The target was a DUF1579 domain-containing protein from Actinomycetes, possibly represented here by a single domain. Its binding site spanned a set of β-strands and adjoining loops, with a mixture of nonpolar, polar and charged side chains.

Target sequence: MTPDPRYAALLGDWSGDEELFPTAWTAAGSARGALTVEPGPDGILIDYVELQDAGHLLAHAVIVGTGFWWFDSYGFVPETPGTALWEGDTLVLDRRSARGRTVMRLRRDGEQLEVALDTAVPADADPAPLVRGTYDRQGA

The starting binder was a three-helix miniprotein of 64 residues: SFEKEMKEALKERFKVFREELEKHGGKKFTKEMIEKISKMLKELGEKFDPDADKEAYKERAKFF

Structure prediction before any mutation:
């Protein structure tokens, strides 16, 4: 099985500033984000770290076919995989849990990587912005 | 830098699981693997953020 050729545009080491959007329970703010995207068997592997005052995040994601597994230091435990689908050149990573729904979007835009997270609590609510970032490729 | 240290720690811990992922063809992680990975990540979070405001951390974790 040949992986989707659009994954190639996402590969590399990326970092940038993030805008953190307010929710009913958290304030607006900023953070520093970093993604490392590597090839996997039929998709990609992602390491994601986010530095911010309320508590740093470490996460690892596995995308294989349309399956999307997310693991993080905040305590998310996947019971079933989420989904990975392409909308044009945007990779859409959609996961659900008892807590709600989080949708991560990755899109290559020229020399930059656009990163967006939207969240819904409960899962059937209208999703709202949580994180927005525009990342630059890190050096070699 | 903290960013670099955190990324290197993640990469090091996940070397082991990459081989297992290839064996499964990406179909499914076992319950035991999921629990092991989740525990390892929580320990890494505590390592890099031992003085985090626990209440703010818990609130952010609800939405992520």
């Amino acid at each position: 099985m040949t992986p989707d050729p659009r994954y190639a545009a996402l590969l590399g080491d990326w970092s940038g500033d993030e805008e953190l959007f307010p929710t009913a329970w958290t304030a607006a703010g900023s953070a520093r984000g970093a993604l490392t995207v590597e090839p996997g068997p039929d998709g990609i592997l992602i390491d994601y770290v986010e530095l911010q005052d309320a508590g740093h995040l470490l996460a690892h994601a596995v995308i294989v076919g349309t399956g999307f597994w997310w693991f993080d230091s905040y305590g998310f435990v996947p019971e079933t995989p989420g989904t990975a689908l392409w909308e044009g050149d945007t990779l859409v990573l959609d996961r659900r849990s008892a807590r709600g729904r989080t949708v991560m979007r990755l899109r290559r835009d020229g020399e930059q990587l656009e990163v967006a997270l939207d969240t819904a609590v409960p899962a059937d609510a209208d999703p709202a912005p949580l994180v927005r970032g525009t990342y630059d490729r890190q050096g070699a | 830098s903290f960013e670099k240290e955190m990324k290197e720690a993640l990469k090091e811990r996940f070397k082991v699981f990459r081989e297992e992922l290839e064996k499964h063809g990406g179909k499914k992680f076992t319950k035991e693997m999921i629990e092991k990975i989740s525990k390892m990540l929580k320990e890494l979070g505590e390592k890099f953020d031992p003085d985090a405001d626990k209440e703010a951390y818990k609130e952010r974790a609800k939405f992520f």

All structures, and all effects on binding, were computed rather than measured. Each candidate was made from and compared with the parent sequence, meaning the best design up to that point. Changes were carried forward only if they improved predicted binding.

Changing glutamate 59 to aspartate and phenylalanine 63 to arginine, both in helix 3, left the binder's predicted hold on the target about as it was. Asp59 still lay against target Trp25. Arg63 gave up the ring's contacts with target Thr23, Trp25 and Val121 and met Thr26 and Leu130 instead, while its backbone kept a hydrogen bond to target Thr119. That bond and the new packing may have cushioned the loss of the ring.

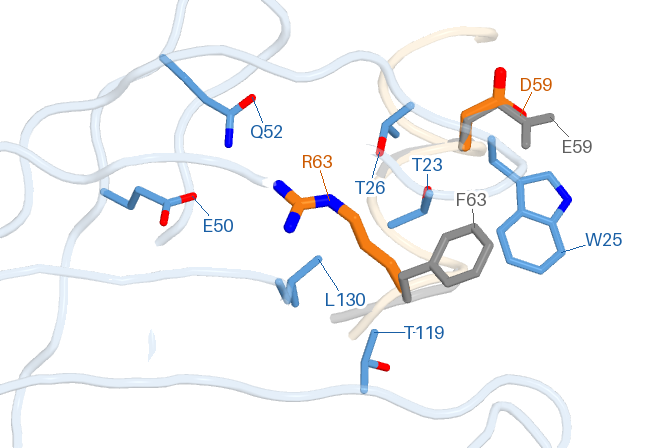
Phenylalanine 63 to arginine and glutamate 59 to aspartate, with old side chains in gray, new ones in orange, and target residues including Trp25, Thr26 and Thr119 in blue. Each close-up shows one of several predicted models, with close polar atoms joined by dashes; the description keeps to bonds found in a majority of the models.

Mutating methionine 6 and phenylalanine 14 to lysine, both in helix 1, severely compromised predicted affinity. In the parent sequence, Met6 nestled among target Val49, Leu51, His56 and Leu58, and Phe14 rested on target His60. The candidate could not be placed reliably on the target. Burying charge at a largely nonpolar patch was a plausible cost, but the effects of the two lysines were not separated.

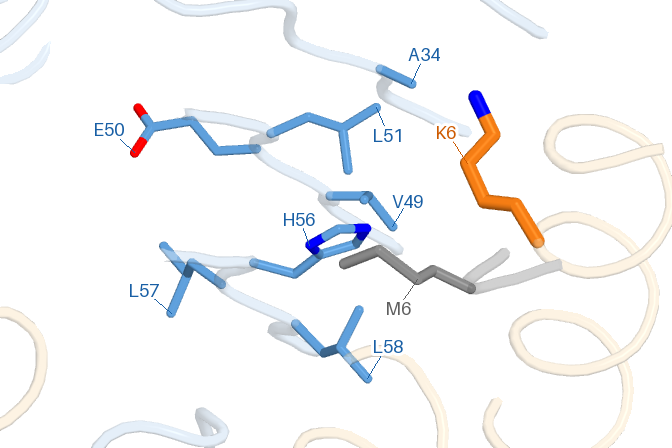
Methionine 6 to lysine, with target Val49, Leu51, His56 and Leu58.

With methionine 6 changed to valine and phenylalanine 29 to methionine, the binder was predicted to bind about equally well. Val6 still reached target Val49 and Leu58, though not Leu51 or His56. Met29, in the loop after helix 1, preserved the ring's contacts with target Val62, Trp69 and Phe71. Both replacements were nonpolar, which probably suited these surfaces.

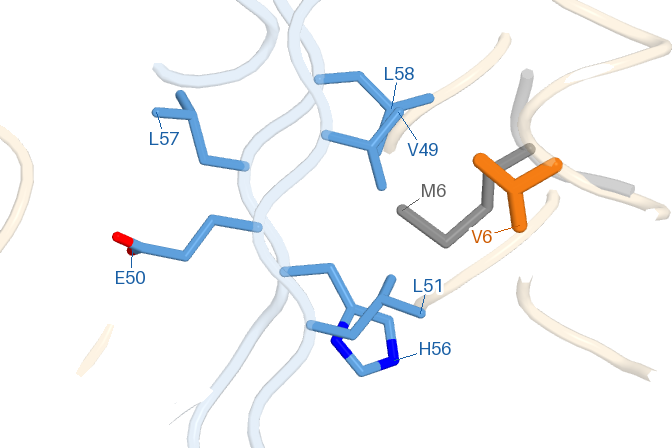
Methionine 6 to valine, with target Val49, Leu51, His56 and Leu58.

Changing lysine 28 to glutamate and phenylalanine 29 to proline left the modelled hold essentially unaltered. Lys28 had no stable partner on the target, whereas Glu28 touched its Trp69. Pro29 stayed against target Val62 and Trp69 but lost Phe71, suggesting that this binder loop did not need an aromatic ring.

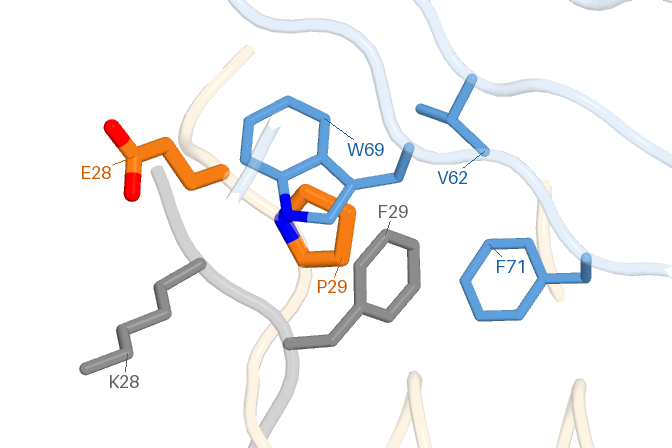
Phenylalanine 29 to proline and lysine 28 to glutamate, with target Val62, Trp69 and Phe71.

Mutating phenylalanine 14 to arginine and phenylalanine 29 to valine boosted predicted affinity. Arg14 kept the contact with target His60, reached Leu45 and formed salt bridges with Glu38 and Asp47. Val29 retained only target Trp69, while binder Phe17 now settled against target His60, Val62 and Phe71. Pairing a long, positive side chain with the acidic patch was the likeliest benefit, although neither change was tested alone. Both entered the parent sequence.

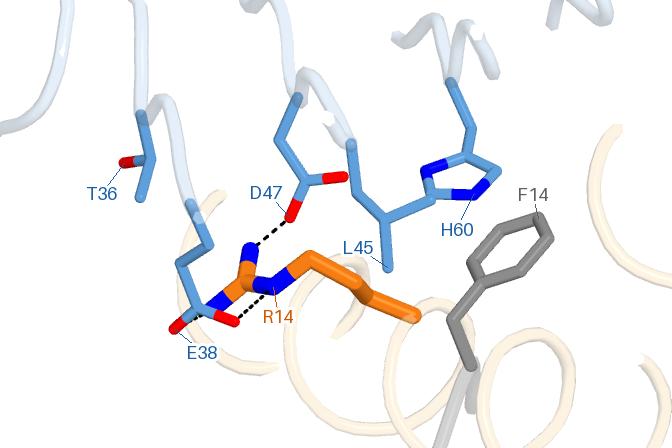
Phenylalanine 14 to arginine, with target Glu38, Leu45, Asp47 and His60.

When leucine 41 was changed to glutamine and lysine 62 to glutamate, the binder was predicted to bind worse. Leu41, in helix 2, sat against target Leu58, Ala59, Phe71 and Asp72. Gln41 kept these neighbours and added a hydrogen bond to the backbone of target Leu58, which may not have repaid the cost of burying an amide. In helix 3, Glu62 met target Arg99, which Lys62 had only grazed. Either change could have contributed to the decline.

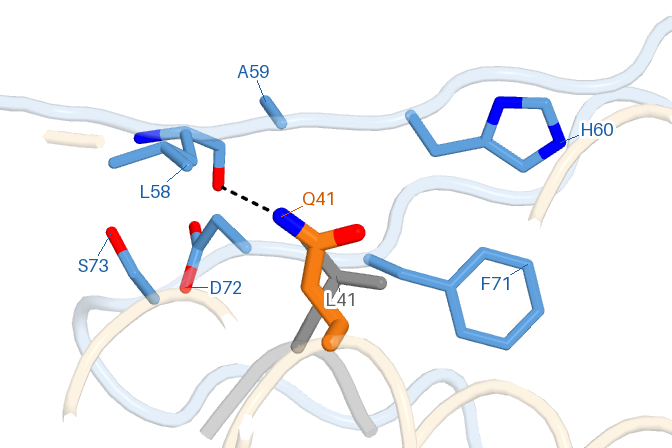
Leucine 41 to glutamine, with target Leu58, Ala59, Phe71 and Asp72.

Changing lysine 7 to glutamate and leucine 10 to phenylalanine, in helix 1, left the computed hold much like that of the parent sequence. Lys7 had been marginal to the interface, and Glu7 made no lasting contact. Phe10 extended beyond target Asp47 and Leu58 to Val49, Ala59 and His60. However, binder Met6 lost target Val49 and binder Leu41 lost target Leu58, so the larger ring may merely have redistributed the packing.

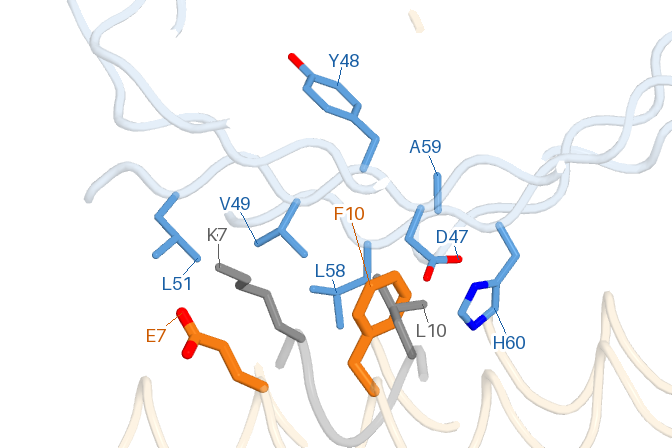
Leucine 10 to phenylalanine and lysine 7 to glutamate, with target Asp47, Val49, Leu58 and His60.

The aspartate 49 to asparagine mutation, in the loop between helices 2 and 3, raised predicted affinity. Asn49 preserved the hydrogen bond to the backbone of target His56 and also fitted against Gly55 and His56. A neutral amide sheds water more easily than a carboxylate of similar size, which could explain the closer fit to this target loop. The change was carried forward.

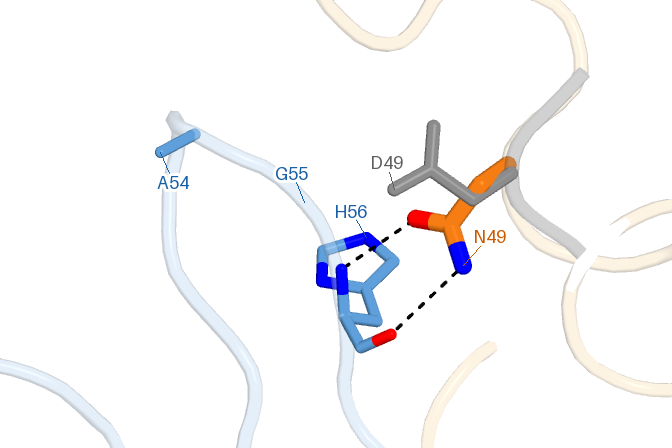
Aspartate 49 to asparagine, with target Ala54, Gly55 and His56.

With arginine 18 changed to lysine and phenylalanine 63 to tyrosine, the candidate was expected to bind about as well as the parent sequence. Lys18, in helix 1, remained on target Leu45 but lost the salt bridge to Glu38 and the hydrogen bond to the Pro39 backbone. Tyr63 covered the same target residues as phenylalanine, although its backbone no longer bonded to target Thr102. The site appeared to accommodate the added hydroxyl.

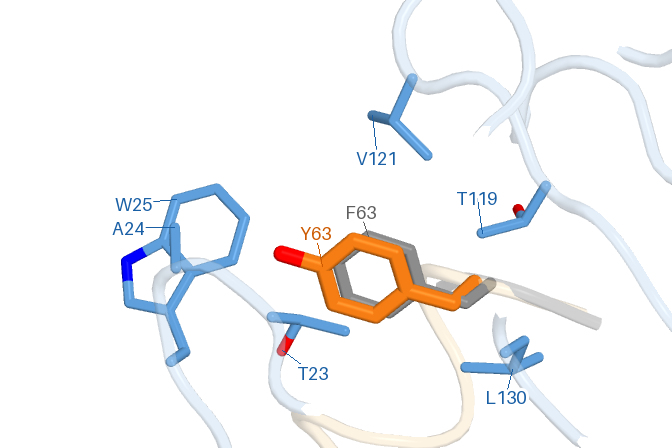
Phenylalanine 63 to tyrosine, with target Thr23, Trp25, Thr119, Val121 and Leu130.

Changing phenylalanine 17 to methionine and alanine 61 to glycine made the predicted hold tighter. Met17, in helix 1, kept target His60 and Val62 and exchanged Phe71 for Leu45, while binder Leu10, Arg13 and Leu41 all gained contact with target His60. Gly61, in helix 3, only brushed target Tyr74 and Arg99, which alanine had engaged. Flexible methionine may have let its neighbours settle, but a contribution from glycine could not be excluded. Both changes were kept.

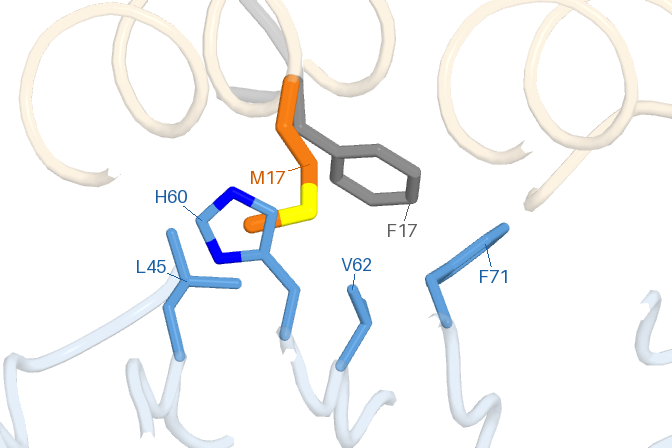
Phenylalanine 17 to methionine, with target Leu45, His60, Val62 and Phe71.

The arginine 60 to tryptophan mutation, in helix 3, spared predicted affinity without improving it. Arg60 had formed a salt bridge with target Glu50 and a hydrogen bond with Tyr74. Trp60 lost both and lay against target Thr26, Gln52 and Ala54. Either the broad ring compensated, or the polar bonds had contributed little.

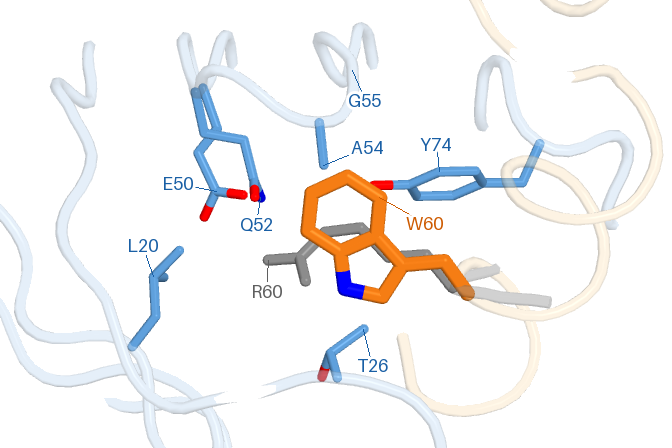
Arginine 60 to tryptophan, with target Thr26, Glu50, Gln52, Ala54 and Tyr74.

When arginine 13 was changed to valine and phenylalanine 63 to leucine, the binder was predicted to bind better. Val13, in helix 1, touched target His60 as arginine had. Leu63 kept target Thr23, Trp25 and the backbone bond to Thr119, and shifted its other packing from Thr119 and Val121 to Thr26 and Leu130. Binder Arg14 also regained target His60, and binder Met17 regained target Phe71. These rearrangements did not reveal which change mattered, and both joined the parent sequence.

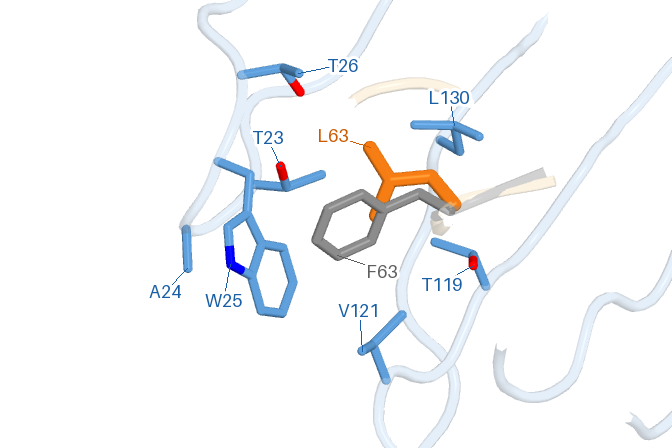
Phenylalanine 63 to leucine, with target Thr23, Trp25, Thr26, Thr119 and Leu130.

Changing isoleucine 34 to tryptophan and leucine 41 to serine, both in helix 2, left the modelled hold far looser. Trp34 kept target Trp69, Phe71 and Pro78 and extended to Glu79 and Thr80. Ser41 retained only target Asp72, losing Leu58, Ala59 and Phe71. Together with the glutamine candidate, this suggested a need for nonpolar bulk at binder position 41, although the large tryptophan might also have been costly.

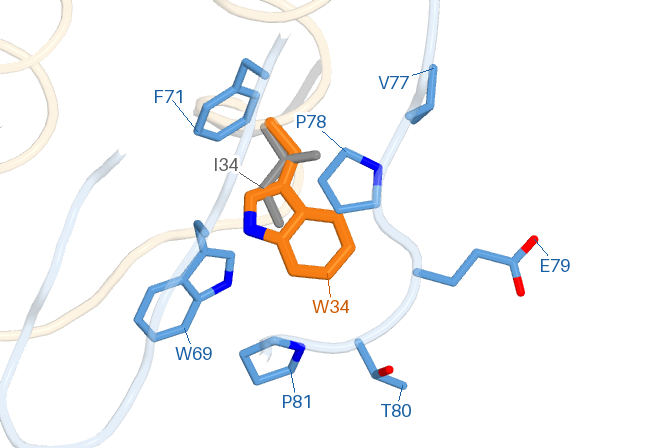
Isoleucine 34 to tryptophan, with target Trp69, Phe71, Pro78, Glu79 and Thr80.

Mutating glutamate 3 to valine and leucine 21 to tyrosine, toward opposite ends of helix 1, lowered predicted affinity. Val3 stayed on target Leu51 but could not form the salt bridge to Arg32. Tyr21 added target Val62 and Val64 to the existing Pro41 contact. The lost charge pair, or a bulky polar ring on a nonpolar patch, may have outweighed the extra packing.

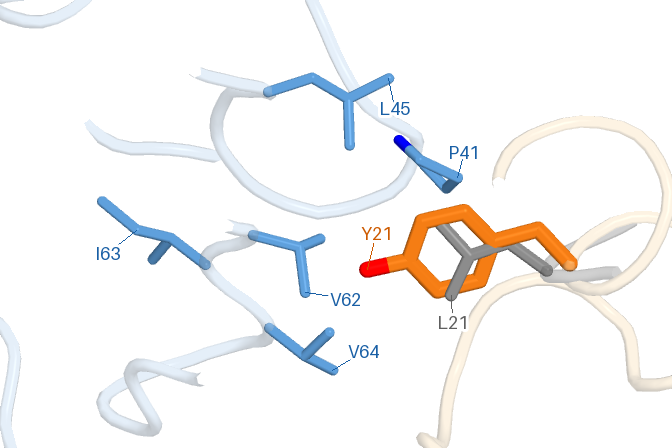
Leucine 21 to tyrosine, with target Pro41, Val62 and Val64.

With leucine 21 changed to valine and isoleucine 37 to arginine, the binder was computed to bind about equally well. Val21 still reached target Pro41. Arg37, in helix 2, maintained the contact with target Phe71, perhaps because its long side chain could lie along the ring while keeping its charge exposed to water.

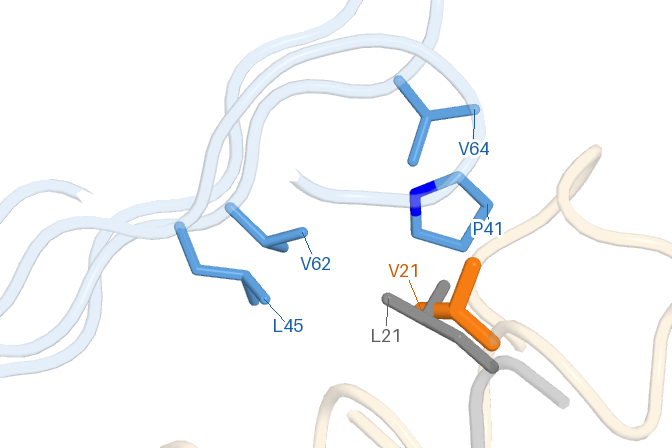
Leucine 21 to valine, with target Pro41, Leu45, Val62 and Val64.

Changing arginine 18 to methionine left the predicted hold about where it was. Met18 touched target Pro41 and gave up arginine's interactions with target Glu38, Pro39 and Leu45. As with lysine here, the salt bridge seemed dispensable, possibly because binder Arg14 already paired with target Glu38.

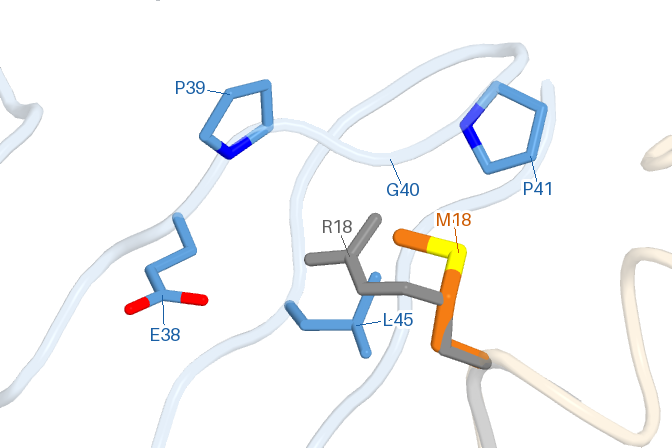
Arginine 18 to methionine, with target Glu38, Pro39, Pro41 and Leu45.

The best design overall carried Val13, Arg14, Met17, Val29, Asn49, Gly61 and Leu63. Its interface was modelled with confidence, and it was predicted to bind far better than the starting binder.

Final sequence: SFEKEMKEALKEVRKVMREELEKHGGKKVTKEMIEKISKMLKELGEKFNPDADKEAYKERGKLF

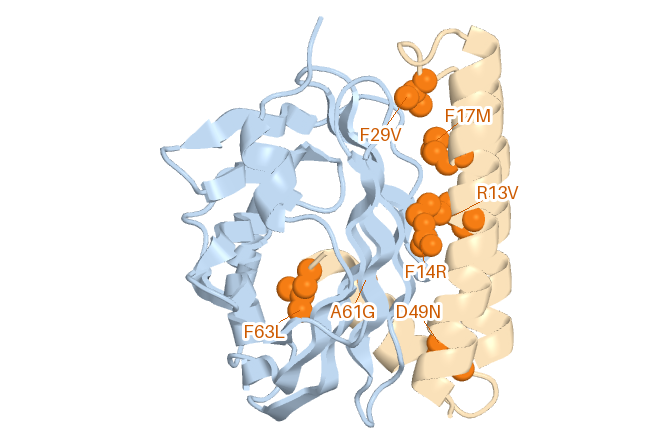
The whole final complex, with the target in pale blue, the binder in pale orange and side chains that differ from the start as orange spheres.

Taken together, the predictions favored a nonpolar core laid across the target's strands. Binder Met6, Leu10 and Leu41 gathered around target Leu58, while binder Met17, Ile34 and Leu41 covered target Phe71. Beside this core, the favored design placed arginine at position 14 against target Glu38 and Asp47, and a neutral amide at position 49 against target Gly55 and His56. Only the amide's benefit was shown in isolation. At the binder's C-terminus, Leu63 and Phe64 combined nonpolar packing with backbone hydrogen bonds to target Thr119, Arg95 and Thr102, although position 63 also accepted aromatic and charged side chains.

The predictions argued against lysines at binder positions 6 and 14 together, polar residues at 41, and replacing Glu3 while enlarging residue 21, with the caveat that each warning came from paired changes. Binder positions 18, 29, 37 and 60 tolerated quite different side chains. Extra contacts alone did not reliably improve predicted binding, and matching each side chain's size and polarity to the facing surface appeared to matter more.